Designing a minibinder against an archease domain

The surface covered by the binder lay along one helix of an archease domain-containing protein from the Microgenomates group, and extended onto a neighbouring strand and loops. It mixed acidic and small polar side chains with some hydrophobic and basic ones.

The target sequence was: MQNAKLRNKFKFLPDIATADLAFEAFGKDASELFENAGLALESAMVESDSLKTREVKEINLKNENLENLLSSFLEELVFLKDSEQLLFNSITCEIRSESNSRKNSYELESKLGGEKINHKKHKLGVDVKAVTKHLFKIEQLGDKTYHCLVVLDV

The starting binder, a helical minibinder of 63 residues, was: DEEDRKEIEEFKERALPHIKNEEDKKEFERFYKKLMKENPGESIEELRYKLLKYFREIIPRER

All structures and outcomes here were computed, and no claim about binding was checked by experiment. Each mutant was compared with the template, the best design up to that point. Edited positions belong to the binder, and their contact partners to the target. The first template had no reliably predicted position on the target, so its residues had no assignable contacts.

The first mutant combined F11→M in the binder's first helix with F55→L in its third. It was expected to be a weaker binder. Both edits removed an aromatic ring, but with no settled complex to inspect, the cause was unclear.

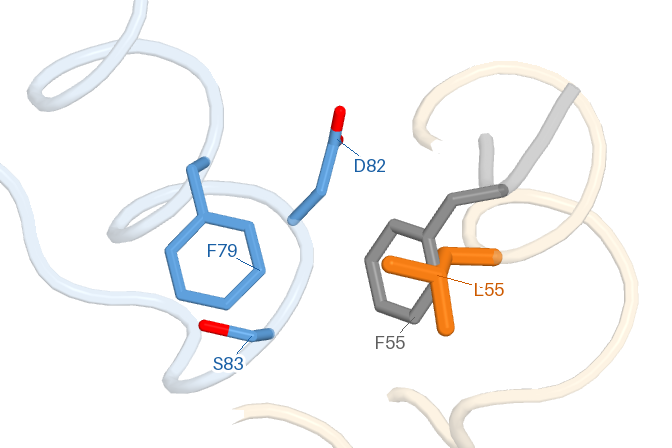
F55→L is shown with target F79, D82 and S83, with the old side chain in gray, the new one in orange and target residues in blue. Only one of the repeated predictions is pictured each time, with dashes for its possible hydrogen bonds; the text goes by what most predictions agree on, which may be fewer bonds.

E45→S and R48→N replaced two charged residues of the third helix with short, neutral polar ones. The prediction was for a weaker binder, and its placement remained uncertain.

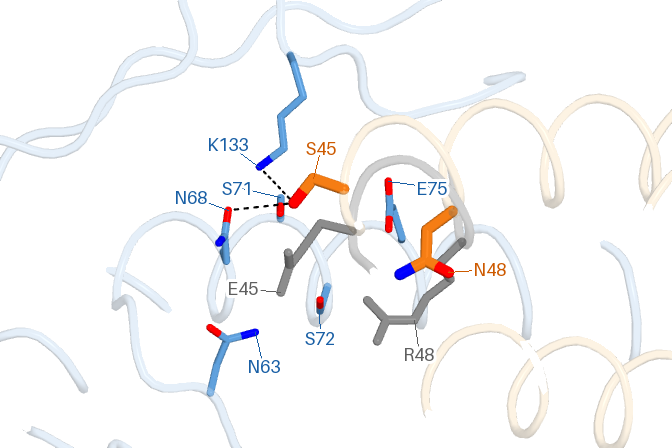
E45→S and R48→N are shown with target N63, N68, S71, S72, E75 and K133.

Further along that helix, L52→M and F55→P changed two hydrophobic residues. This mutant was expected to bind more weakly, again without a dependable pose. Proline lacks the backbone hydrogen that a helix needs, which may have contributed.

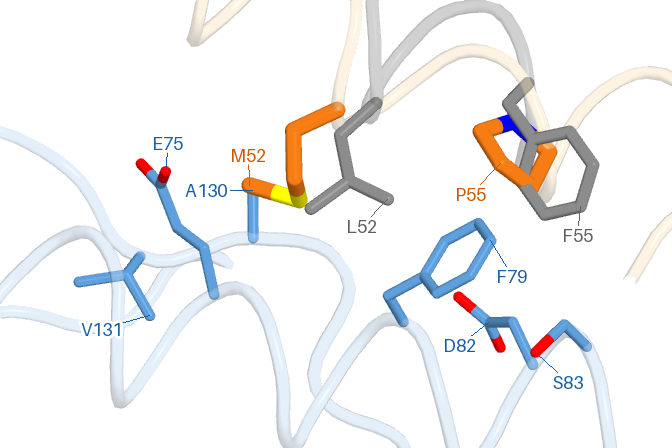
L52→M and F55→P are shown with target E75, F79, D82, S83, A130 and V131.

K53→N exchanged a long, positive side chain in the third helix for a short amide. A weaker binder was predicted. No contacts could be assigned, though asparagine is generally less suited to helices than lysine.

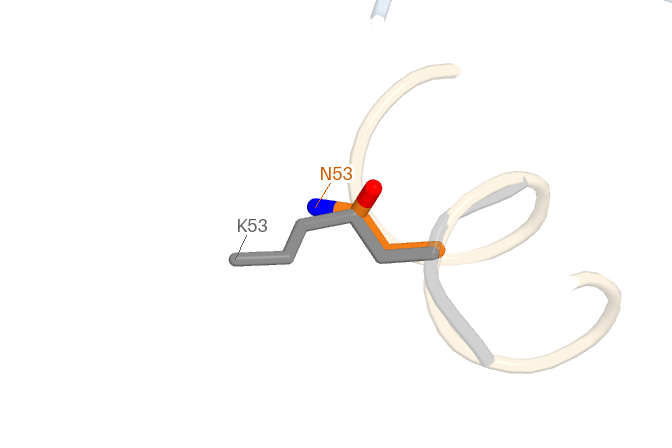
K53→N is shown with the old binder laid onto the new pose and no target residue close enough to draw.

Y49→W enlarged an aromatic side chain on the same helix. The result was expected to be a weaker binder, and the larger ring brought no definite placement.

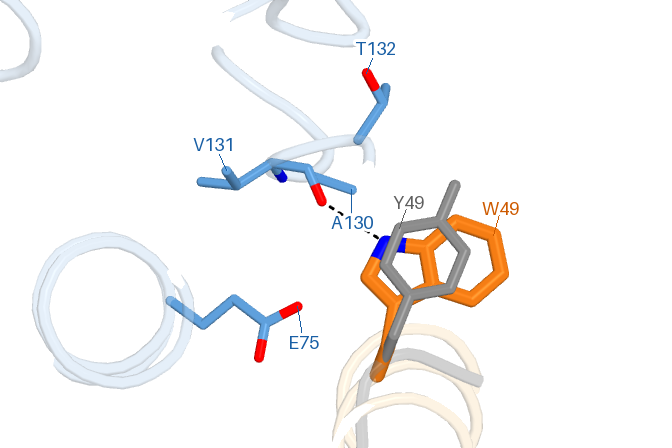
Y49→W is shown with target E75, A130, V131 and T132.

A15→G removed a methyl group from the first helix, while F55→W added bulk to the third. Predicted binding weakened and the pose stayed unresolved. Glycine can loosen a helix, but the two edits could not be separated.

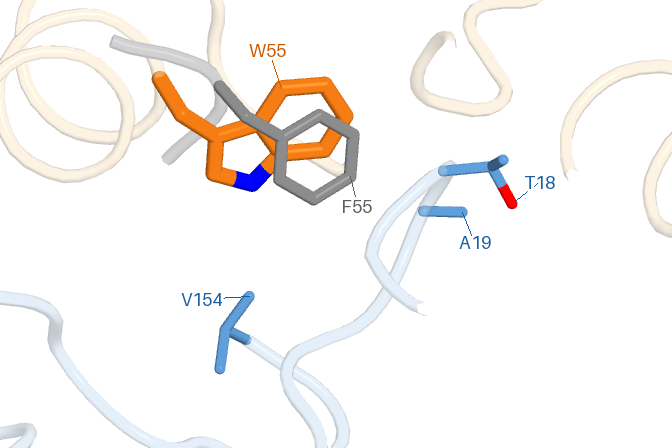
F55→W is shown with target T18, A19 and V154, with the old binder laid onto the new pose.

In the third helix, E46→D shortened an acidic residue and R56→I turned a basic one hydrophobic. Together they gave what was expected to be a weaker binder, with no trustworthy contacts to explain why.

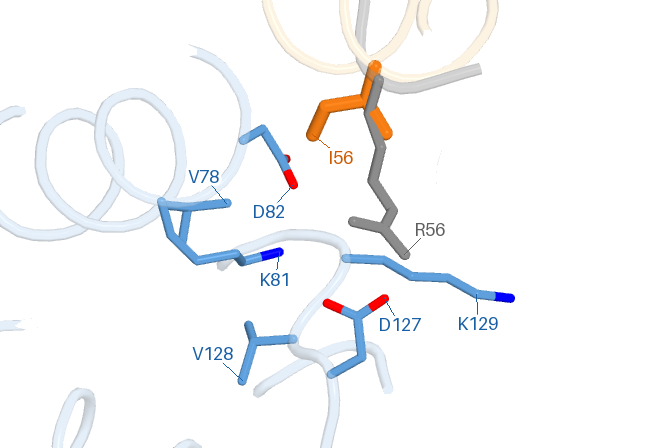
R56→I is shown with target V78, K81, D82, D127, V128 and K129.

E45→Q removed a negative charge, and Y49→K added a positive one a helical turn away. This mutant was expected to be a weaker binder. Although the target helix was acidic, the shift in charge did not settle the binder onto it.

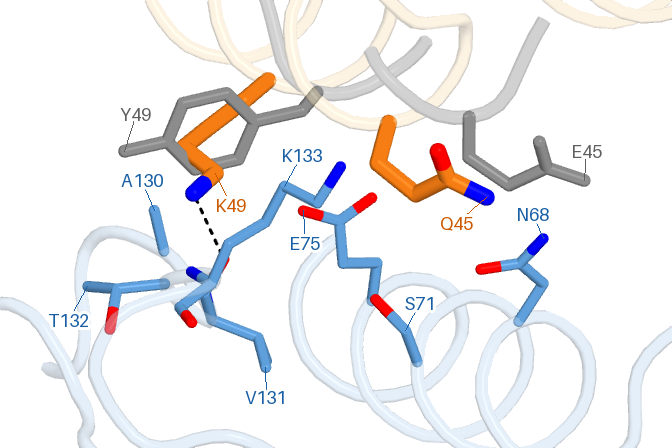
E45→Q and Y49→K are shown with target N68, S71, E75, A130, V131, T132 and K133.

F55→R put a positive charge in place of an aromatic ring. The computed outcome was a weaker binder whose position was still in doubt.

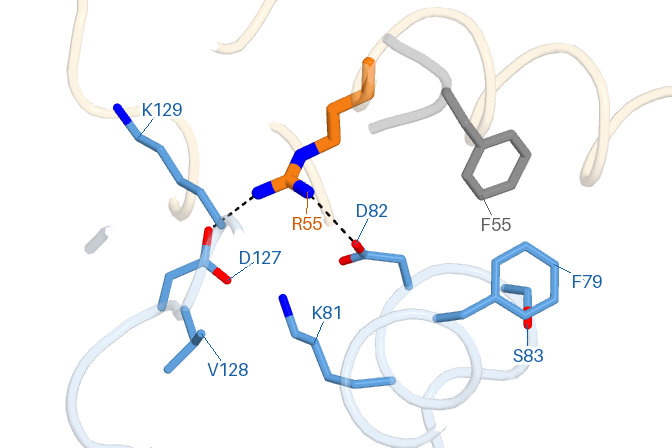
F55→R is shown with target F79, K81, D82, S83, D127, V128 and K129.

R56→Y made the opposite kind of exchange next door. It was expected to be a weaker binder too, and offered no reliable interface to interpret.

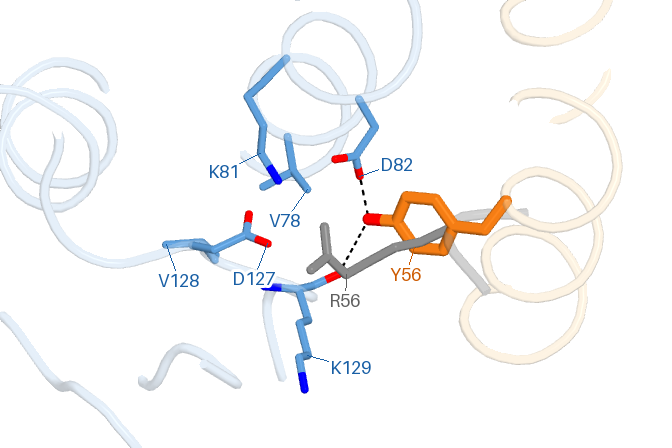
R56→Y is shown with target V78, K81, D82, D127, V128 and K129.

E45→Q was then paired with L52→H, changing an acid to an amide and a leucine to a polar ring. This mutant was expected to be a far stronger binder, and it became the template. It took up a well-defined position, with Q45 resting against target N68 and H52 lying on V78 and F79 while hydrogen bonding to D82. Histidine plausibly suited this boundary between hydrophobic and acidic surface, since its ring can both pack and donate a hydrogen bond. Glutamine may have eased repulsion from the acidic helix. E45→Q had not been enough alongside Y49→K, but neither of the present edits was tested alone, so the credit belonged to the pair.

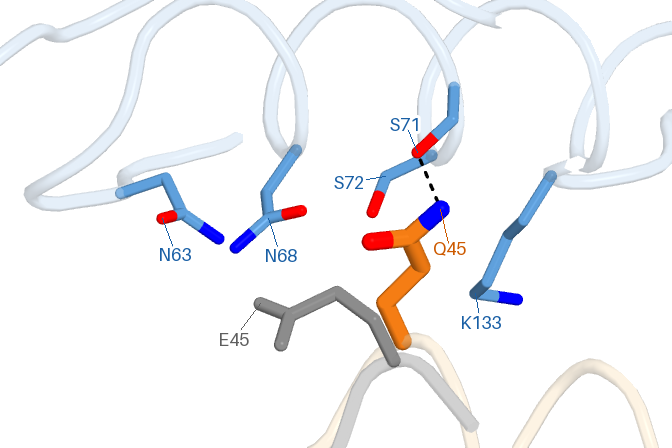
E45→Q is shown with target N63, N68, S71, S72 and K133.

The next mutant carried R48→Q and F55→Y. In the template, R48 formed a salt bridge with target E76, and F55 sat against F79, D82 and S83. A far weaker binder was predicted, and the defined pose was lost. Glutamine could not supply the charge for the salt bridge, and the tyrosine hydroxyl may have fitted poorly. Either or both could have been responsible.

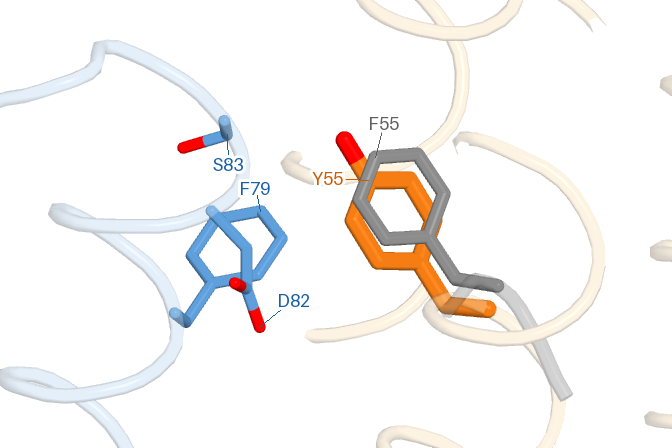
F55→Y is shown with target F79, D82 and S83.

Y49→R replaced a ring that lay against target A130. The mutant was expected to be a stronger binder and was adopted as the template. R49 only grazed E75 and V131, so direct contacts explained little. A positive charge near the acidic helix may have helped at a distance. Lysine had been tried here without benefit, but together with another edit and in a binder that had no settled pose.

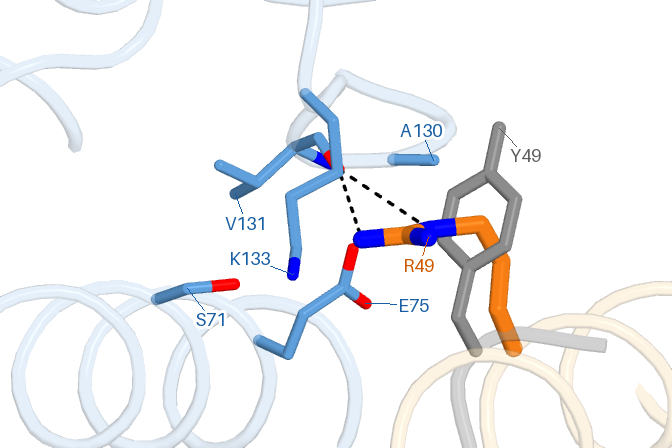
Y49→R is shown with target S71, E75, A130, V131 and K133.

F11→M, now on its own, changed a residue that packed against target F79. This was expected to be a weaker binder. M11 still reached F79, so the partner was unchanged. In this template, a flexible chain perhaps covered the target's ring less well than another ring did.

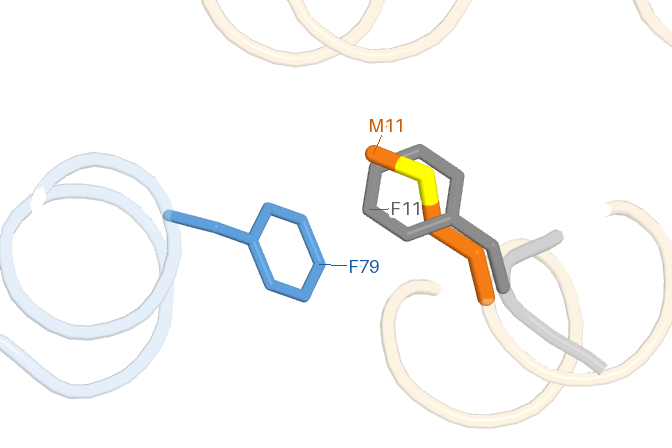
F11→M is shown with target F79.

R14→F and R48→M replaced two arginines that each formed a salt bridge with target E76. R14, in the first helix, also touched F79, and R48 touched E75. The mutant was expected to be a far weaker binder, with no dependable pose left. Hydrophobic side chains could not balance the charge of E76, which was the likely cause. Both mutants that lost the pose had removed R48, although each carried a second edit.

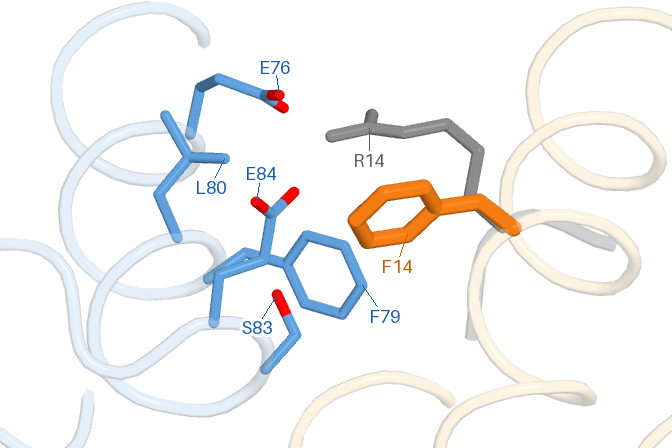
R14→F is shown with target E76, F79, L80, S83 and E84, with the mutant laid onto the template's pose.

F11→M was next combined with H18→A. F11 packed on target F79, while H18, later in the first helix, lay against S83 and hydrogen bonded to its backbone. The pair was expected to give a stronger binder, and both edits entered the template. M11 kept F79, and A18 stayed against S83 without the hydrogen bond. Elsewhere, Q45 gained hydrogen bonds to S71 and E75, and R49 packed on E75 as R48 ceased to. Because F11→M alone had been unfavorable in the same template, the gain pointed to H18→A, alone or in concert with methionine. The smaller side chain may have let the binder shift into a better fit.

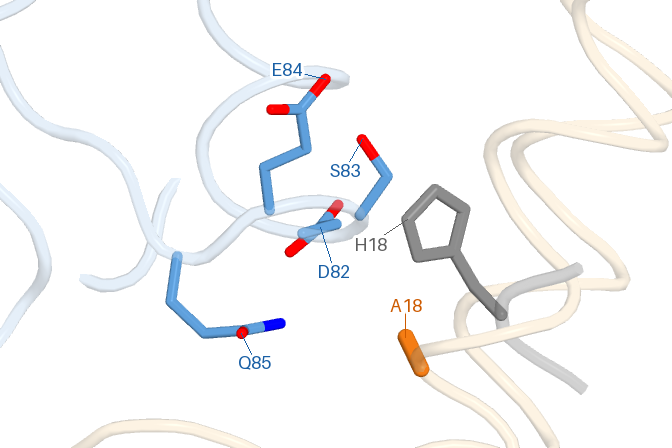
H18→A is shown with target D82, S83, E84 and Q85.

K34→R in the second helix and E46→D in the third changed residues that made no lasting contact with the target. The mutant was expected to be about as strong a binder as the template, and it was not kept. R34 remained without a steady partner, while D46 formed a salt bridge with K133. An exposed salt bridge may add little, because water already stabilizes both charges.

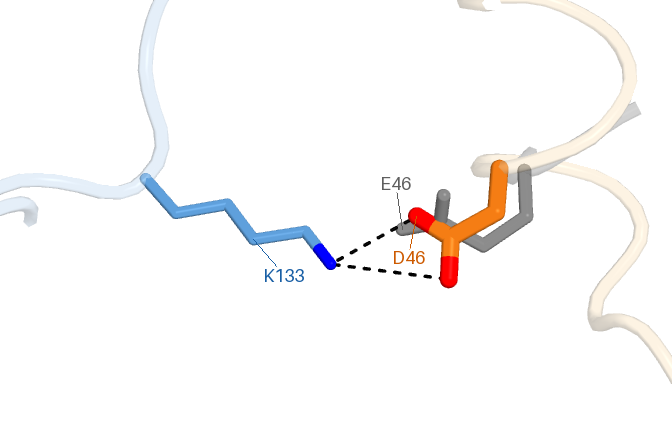
E46→D is shown with target K133.

The best design therefore carried F11→M, H18→A, E45→Q, Y49→R and L52→H. It had a confidently modelled interface and was expected to be a far stronger binder than the start.

Its sequence was: DEEDRKEIEEMKERALPAIKNEEDKKEFERFYKKLMKENPGESIQELRRKLHKYFREIIPRER

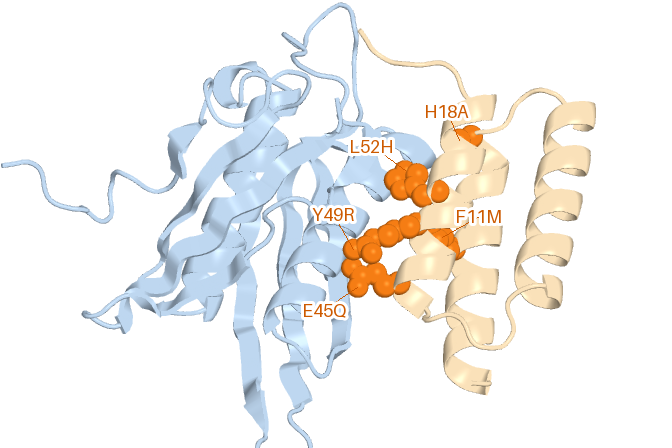
The final complex is shown with the target in pale blue, the binder in pale orange and the side chains that differ from the start as orange spheres.

Overall, the predictions favored a binder that covered target F79 and answered the acidic residues around it. Binder M11, R14, A15, H52 and F55 all packed on F79, with the polar ring of H52 also reaching V78 and bonding to D82. Positive side chains met the acids: R14 and R48 paired with E76, R49 with E75 in the final model, and R56 with D82 and D127, although R49 and R56 also lay near the like charges of K133 and K81, respectively. A neutral amide at 45 hydrogen bonded to S71, S72 and E75, and a small residue at 18 fitted beside S83. At the edge, I59 touched D82 and E62 touched H119.

The predictions most strongly disfavored mutants that stripped positive charge from around E76. They also gave no support to replacing F55, though those edits either came in pairs or preceded a settled pose. Methionine at 11 was favored only alongside alanine at 18, and the mutant with an added peripheral salt bridge brought no predicted gain.